Engineer: The target is the flagellar biosynthesis protein FliS from Rhodobacterales, or possibly one domain of it: MRDKPMNELSPQMIYKRTQATAVPELNDVHDLIYVTLKELHRSLAVLNEKPTFGSDVHNNHSSRALTALYVLQVSLDFDRGGEIATNLFKLYEYCRSQLVGLSTRDESADISTSLTIITELLDAWKRIK

The starting design is this 65-residue minibinder: MSEEEEYEEEFGEFIEESFAFLDKIIKNPRKKKLLEEIKEIAKDGKLSREELVKLKEIQEAYLQQ

Predicted structure:
């Protein structure tokens, strides 16, 4: 029954679920990932404006972006999500590496690409409901 | 009410909901302990540079396992 995928994995299957009732938990996971992507996008947009290193704005939004990425990466389900989950982990790890670079004054750090990636993911996630 | 205050309130709600979810899906006791440490550091969304360095290190340790 659940073994007949249409060769397309829904985004809601890419992330782990709780063991509560399936219907409410499925909707809760989608909403959580959506909110998490929004939080990440918001902080990346702030960081893309290049706030002064060491300022409250820089530190706070670096923390918020790293934490949103952490939630996204920890919640991936590699068993059900397969290659899609693996590719998403790599995309999140790229974004994380650029945030780490920014937090250590690496002038080669590139937040704009991360912002683009997350914007595209957020837009795609909105459509799936 | 300022936009910053509304944003801080929204971030606090995000932290509580997201980490409650993570706590339900993570079963390893060692990872649960790290999860709680990360939550406590990150929860108000305001960090000094020293706290940011610590947060980054703990998150990395968790992710690499």
């Amino acid at each position: 029954m659940r073994d007949k995928p249409m060769n397309e994995l829904s985004p809601q299957m890419i992330y782990k679920r709780t063991q509560a009732t399936a219907v409410p938990e499925l909707n809760d996971v989608h909403d959580l990932i959506y909110v998490t992507l929004k939080e990440l996008h918001r902080s990346l947009a702030v960081l893309n404006e290049k706030p002064t290193f060491g300022s409250d704005v820089h530190n706070n939004h670096s923390s918020r972006a790293l934490t949103a990425l952490y939630v996204l990466q920890v919640s991936l389900d590699f068993d059900r999500g397969g290659e899609i989950a693996t590719n998403l982990f790599k995309l999140y790890e790229y974004c994380r590496s650029q945030l780490v670079g920014l937090s250590t004054r690496d002038e080669s750090a590139d937040i704009s690409t991360s912002l683009t990636i997350i914007t595209e993911l957020l837009d795609a996630w909105k459509r799936i409901k | 009410m300022s936009e910053e205050e509304e944003y801080e309130e929204e971030f606090g709600e995000f932290i509580e909901e997201s980490f409650a979810f993570l706590d339900k899906i993570i079963k390893n006791p060692r990872k649960k302990k790290l999860l709680e440490e990360i939550k406590e550091i990150a929860k108000d969304g305001k960090l000094s540079r020293e706290e940011l360095v610590k947060l980054k290190e703990i998150q990395e340790a968790y992710l690499q396992q």

How does it sit?

Analyst: All structures and binding effects here are computed, not measured. The binder has three helices. Helix 1 lays F11 against target R64, F14 against target V35, T36 and E39, and L22 against target Y70, V71 and V74. Helix 2 touches target T67 and Y70, and the following loop makes backbone hydrogen bonds to target N60 and R64. Helix 3 runs past target S63, Y70 and R96. Each round edits the parent, meaning the best design so far.

Engineer: The first round is F11L with L55Y. Should we consider it a downgrade?

Analyst: Yes, a large predicted downgrade, with no reliable pose. In the parent, F11 on helix 1 lies against target R64, and L55 on helix 3 meets target S63. Leucine may cover the arginine less well than a flat ring, or tyrosine may crowd the serine. The starting design remains the parent.

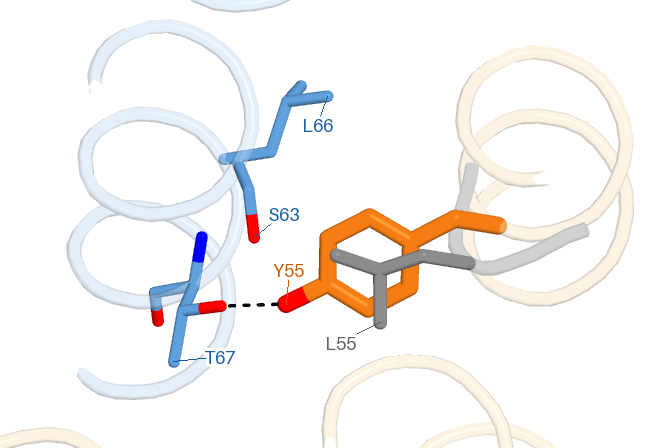
L55Y beside target S63, L66 and T67, with the old side chain gray, the new one orange and the target's residues blue. Here and below, any dashes link polar atoms that lie close in one sampled model; a bond that most other predictions lack is treated as absent in the text.

Engineer: Do I25V and R49E improve or worsen binding?

Analyst: They improve predicted binding. At the end of helix 1, the smaller V25 keeps target K16 and T18, trading target S75 for R17. On helix 3, R49 rested against target F53, whereas E49 only grazes F53 and N59. Binder I26 also reaches target K16, though Q59 loses its hydrogen bond to target T67. Helix 1 may settle better against the target loop, but neither edit can take the credit alone. Both go into the new parent.

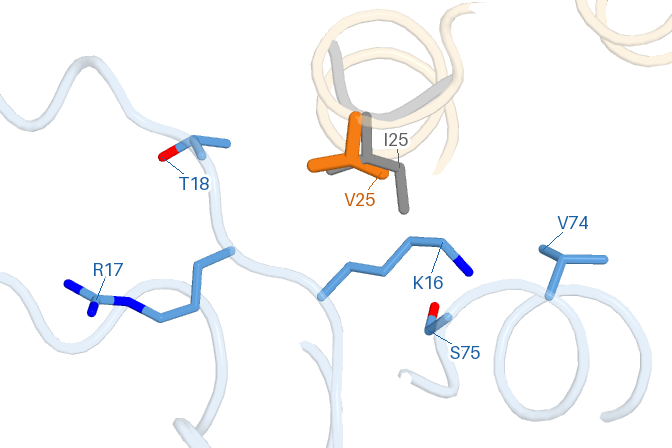
I25V among target K16, R17, T18, V74 and S75.

Engineer: Do E8I and L35Y weaken binding?

Analyst: Yes, sharply in the prediction, leaving no dependable placement. E8 on helix 1 forms a salt bridge with target R64, which isoleucine cannot do. L35 on helix 2 leans on target Y70, where another bulky ring might not fit.

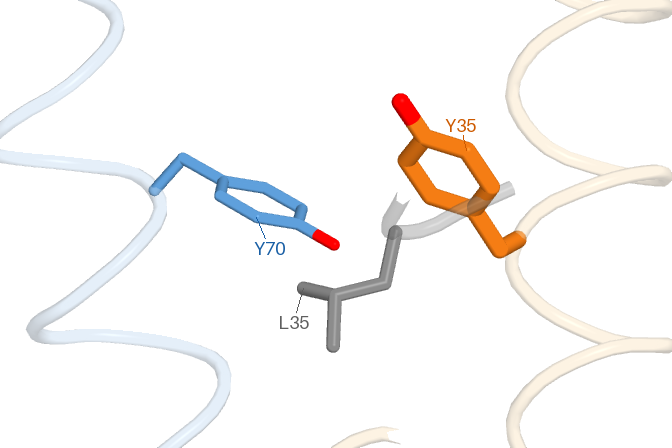
L35Y near target Y70, laid onto the parent's pose.

Engineer: I'm deciding whether to order L35F with Q59E. Better or worse than the parent?

Analyst: Much worse, as modelled, and its position is uncertain. Binder 35 again puts a ring beside target Y70. Q59 on helix 3 touches target L66 and Y70 and hydrogen-bonds to target R96. Glutamate might seem suited to that arginine, but burying a charge among nonpolar neighbours could cost more than it gains.

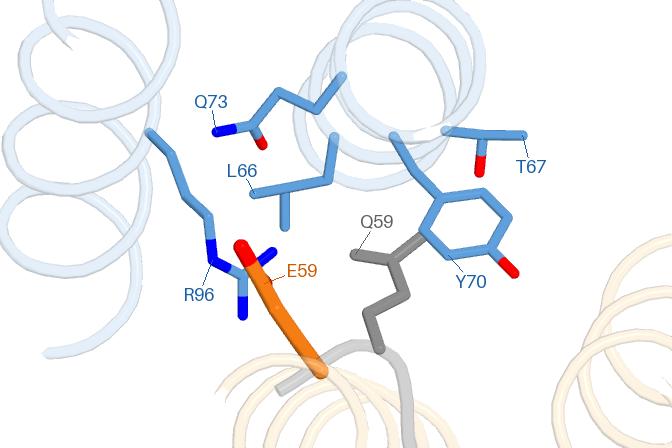
Q59E among target L66, T67, Y70, Q73 and R96, laid onto the parent's pose.

Engineer: Is F14Y with L52F an improvement?

Analyst: No, a long step backward in the prediction, with no trustworthy pose. F14 nestles among target V35, T36, E39 and A68, where an added hydroxyl may lack a partner. L52 on helix 3 sits against target S62 and S63, which may leave too little room for phenylalanine.

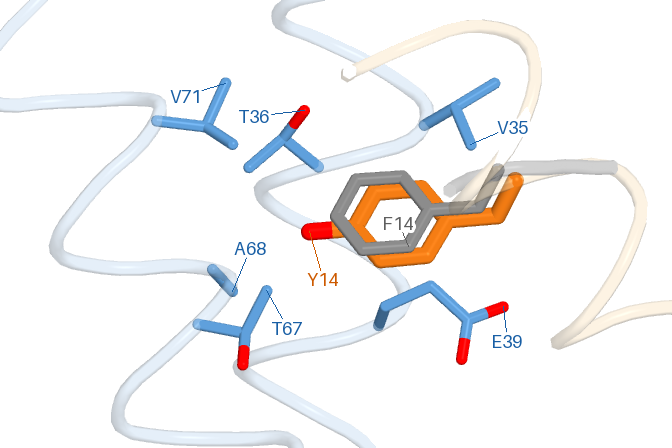
F14Y among target V35, T36, E39, T67, A68 and V71.

Engineer: Do F14W and L47V make a better binder?

Analyst: Yes, they are predicted to. W14 keeps the phenylalanine's partners, reaches target T67 and hydrogen-bonds to target T36. Tryptophan offers both a broad nonpolar face and a ring NH, which plausibly suits this partly polar patch. In the loop, V47 keeps target S63 and the backbone bond to N60, and adds N59. Binder Q59 regains its bond to target T67. The edits' shares cannot be separated, and both join the parent.

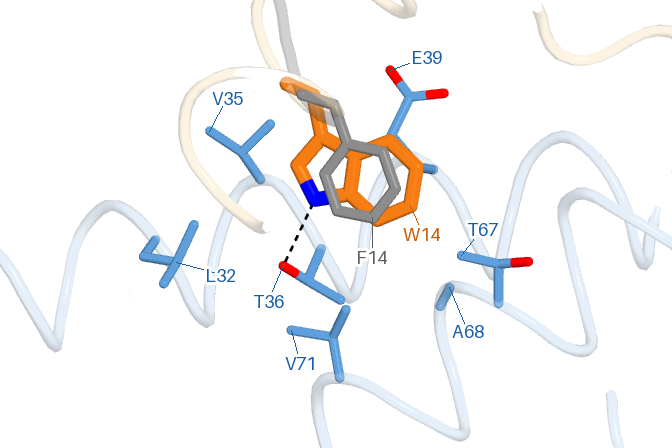
F14W among target L32, V35, T36, E39, T67, A68 and V71.

Engineer: Would G45P with Y62H be a downgrade?

Analyst: No, essentially a lateral move in the prediction. With proline, the loop's backbone hydrogen bond at binder 45 shifts from target R64 to N60. On helix 3, H62 keeps the tyrosine's contacts with target Y70 and V74 and adds a hydrogen bond to Y70. A smaller polar ring seems acceptable there, but the parent stays.

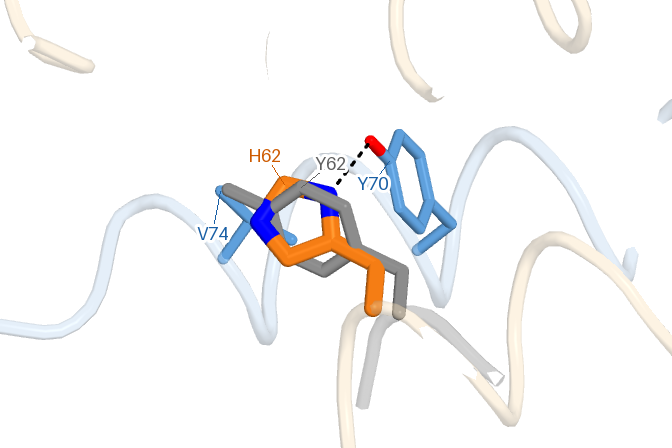
Y62H beside target Y70 and V74.

Engineer: Do W14Y and Q59E help or hurt?

Analyst: They hurt predicted binding badly, and no convincing pose emerges. Tyrosine gives up the indole that bonds to target T36, while glutamate loses the amide NH2 in a spot where Q59 bonds to target T67 and R96. Each edit has now appeared in different poor variants, though never alone.

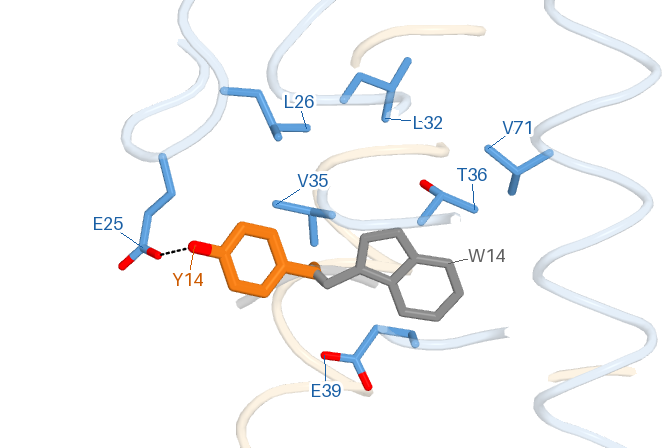
W14Y with target E25, L26, L32, V35, T36, E39 and V71.

Engineer: Do L55R and K56T weaken binding?

Analyst: Yes, greatly, by prediction, and the docking is unresolved. Both are on helix 3. Arginine puts a long charged chain where leucine meets target S63. K56 touches target L66 and hydrogen-bonds to target S103, a reach threonine probably lacks; its branching also suits helices poorly.

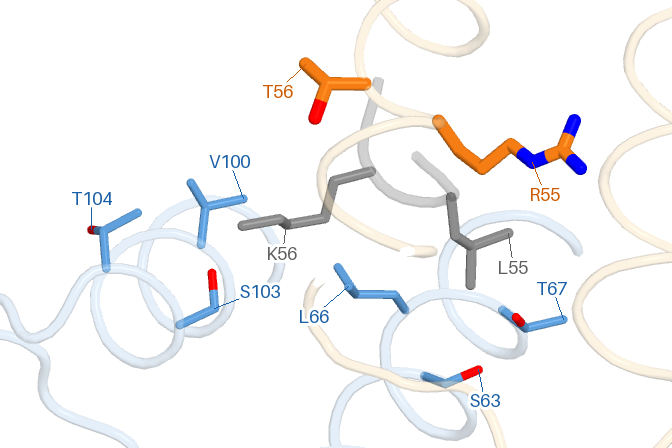
L55R and K56T near target S63, L66, T67, V100, S103 and T104, laid onto the parent's pose.

Engineer: If I order L52P with L63M, should I expect better or worse binding?

Analyst: Expect much worse. P52 keeps target S62 but loses N59 and S63. Near the end of helix 3, M63 keeps target Q73 and trades R96 for F89. Binder K56 loses target L66 and S103, and a new salt bridge from binder E60 to target R96 does not rescue the design. Proline distorting the helix is a plausible cause.

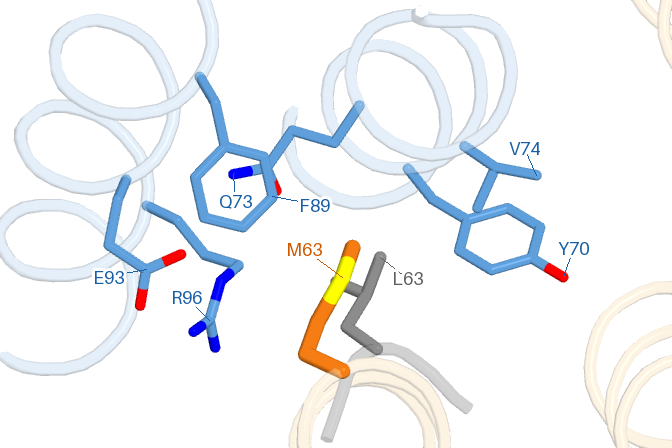
L63M among target Y70, Q73, V74, F89, E93 and R96.

Engineer: Is V25L with A42I an improvement on the parent?

Analyst: No, it is predicted to be on par. L25 touches target K16, as valine does. On helix 2, I42 extends beyond alanine's contact with target T67 to S63 and R64, while binder F21 loses target K16 and I26 loses target V74. There seems to be room for larger side chains, without net benefit, so neither is kept.

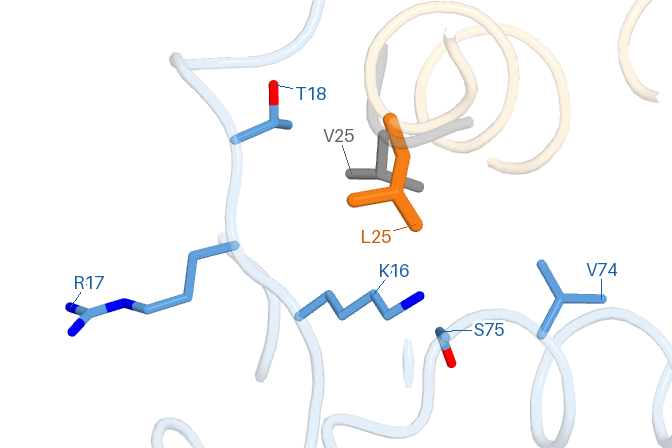
V25L among target K16, R17, T18, V74 and S75.

Engineer: Do S18L and Y62I make it a better binder?

Analyst: No, a far worse one, as computed. L18 on helix 1 still meets target V71, but binder W14 and F19 lose target T67, and L22 loses target V74. Perhaps leucine props the helix away where serine lets it lie close. I62 also loses target V74, which both rings tried there could reach.

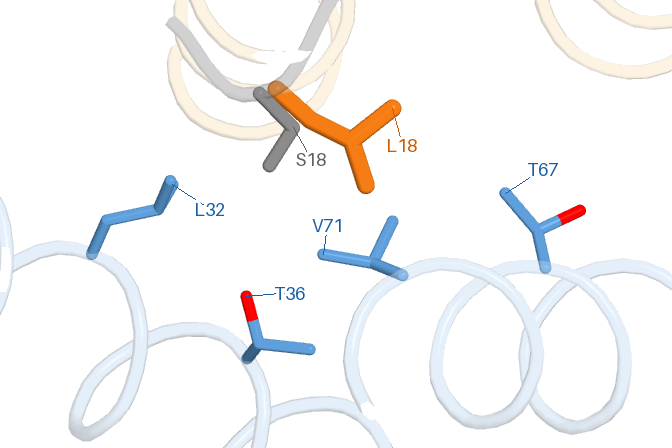
S18L near target L32, T36, T67 and V71.

Engineer: Should F11Q with W14N count as a downgrade?

Analyst: Yes, a steep predicted one, without a credible pose. Helix 1 loses the ring against target R64 and the ring over target V35, T36 and A68. Amides can hydrogen-bond, but probably cannot replace that much nonpolar surface.

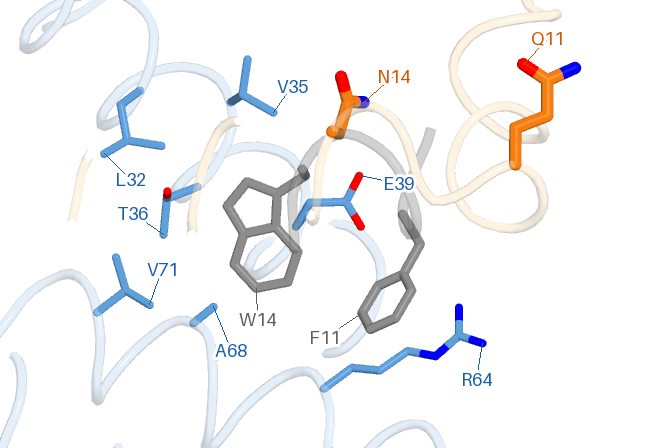
F11Q and W14N near target L32, V35, T36, E39, R64, A68 and V71, laid onto the parent's pose.

Engineer: Do L35F and G45L improve or worsen binding?

Analyst: They worsen it greatly in the prediction, and the binder cannot be placed with confidence. Leucine may disturb the loop where G45 bonds to target R64, although the proline variant was tolerated. Crowding at target Y70 is also plausible, since every variant with a ring at binder 35 has fared badly.

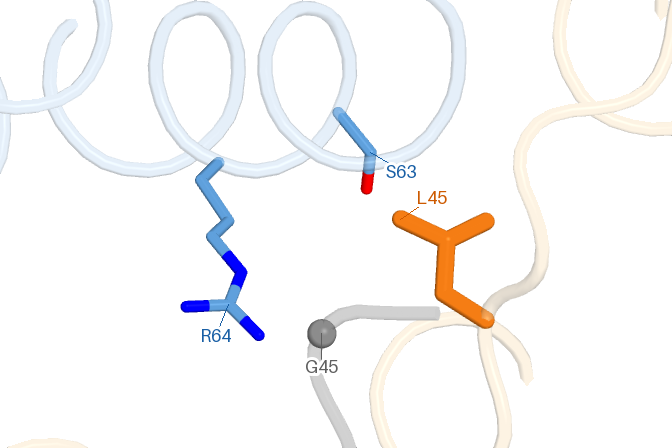
G45L near target S63 and R64, laid onto the parent's pose.

Engineer: Do E8W and V47Y weaken binding?

Analyst: Yes, the computed loss is large and the pose unreliable. Tryptophan removes the salt bridge to target R64. Tyrosine may be too big for the loop site against target N59, N60 and S63, which accepts leucine or valine.

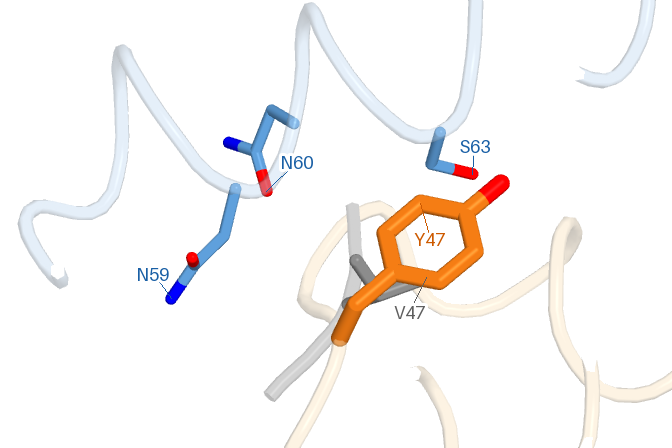
V47Y near target N59, N60 and S63, laid onto the parent's pose.

Engineer: Suppose I order D44Y with K56F. Better or worse?

Analyst: Neither; predicted binding is about the same. Loop position 44 only brushes target R64 with either residue. F56 exchanges target L66 and the bond to S103 for nonpolar contact with V100. Binder E60 gains a salt bridge to target R96, and Q59 swaps its bond to target T67 for one to the L66 backbone. These trades may cancel, and the parent stands.

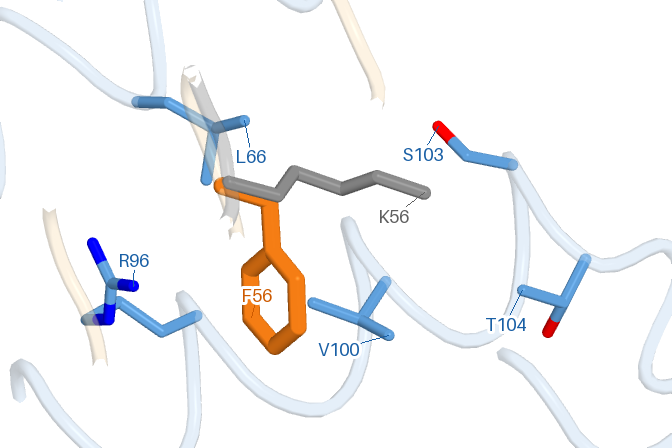
K56F among target L66, R96, V100, S103 and T104.

Engineer: Is F11D with L63E an improvement?

Analyst: No, a major predicted step backward, with no settled pose. F11 lies against target R64, and L63 against target Q73 and R96, so acids might look attractive. But an arginine also offers a flat face and a hydrocarbon stem, and covering those may matter more here than matching charge.

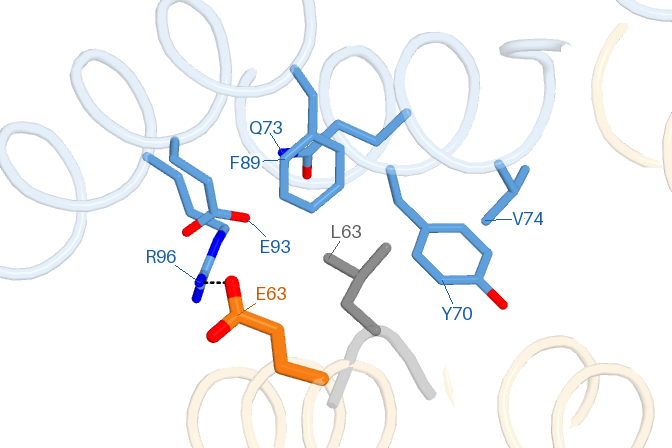
L63E among target Y70, Q73, V74, F89, E93 and R96.

Engineer: Do K24L and L55M give a better binder?

Analyst: No, a much worse one is predicted. L24 on helix 1 still touches target T18, and M55 still touches target S63, so their own contacts don't explain it. Binder Q59 loses its hydrogen bonds to both target T67 and R96, which may reflect a shift in helix 3.

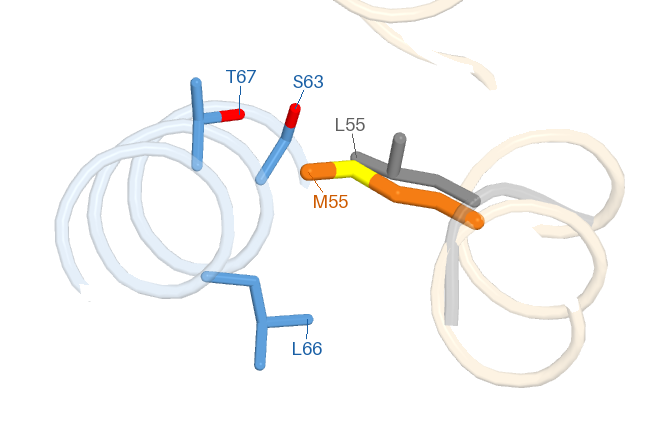
L55M beside target S63, L66 and T67.

Engineer: Is I15V with L52K a downgrade?

Analyst: Yes, a severe one as modelled, with the placement in doubt. I15 on helix 1 scarcely reaches target T67, though trimming it could affect the binder's own fold. Lysine brings a charge to where L52 fits against target N59, S62 and S63, and partly burying it may be costly.

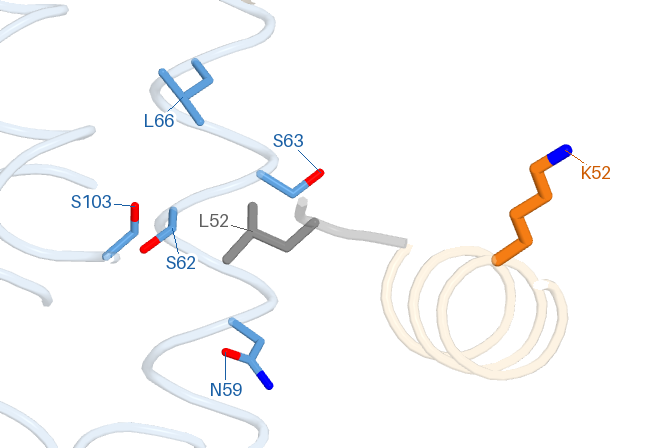
L52K near target N59, S62, S63, L66 and S103, laid onto the parent's pose.

Engineer: Which design comes out best overall?

Analyst: The one carrying F14W, I25V, L47V and R49E. It is predicted to bind far better than the start, with a confidently modelled interface: MSEEEEYEEEFGEWIEESFAFLDKVIKNPRKKKLLEEIKEIAKDGKVSEEELVKLKEIQEAYLQQ

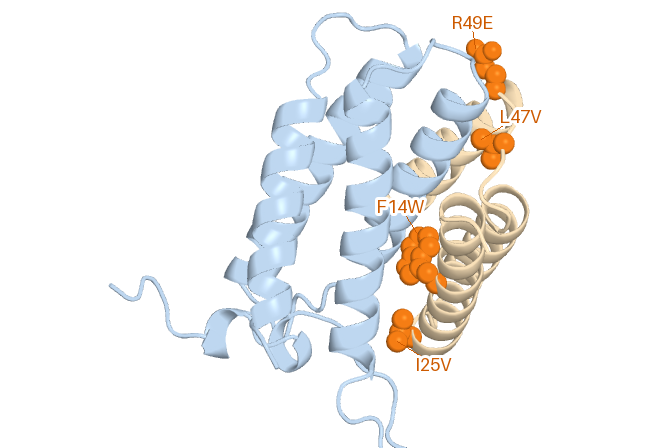
The final complex, with the target pale blue, the binder pale orange and the side chains that differ from the start as orange spheres.

Engineer: So what does this target want from a binder?

Analyst: Every edit came paired, so single-position lessons are inferences. On helix 1, the predictions favor tryptophan at 14, covering target V35 and A68 and bonding to T36, with F11 and E8 around target R64. They favor a small residue at 18 facing target V71, and an aliphatic one at 25 by target K16.

Around target Y70, they favor leucine at binder 35, a ring at 62, and neutral Q59 bonding to target T67 and R96. Along target N59 to S63, they favor compact nonpolar side chains: V47, L52 and L55. Leucine is also favored at binder 63, beside target R96. Binder positions 42, 44 and 56 appear to allow some variation.

The predictions argue against rings at binder 35, 47, 52 and 55, proline inside helix 3, and giving up the aromatics at 11 and 14. They also discourage putting charges in place of close-fitting neutral residues, even when a target arginine is nearby.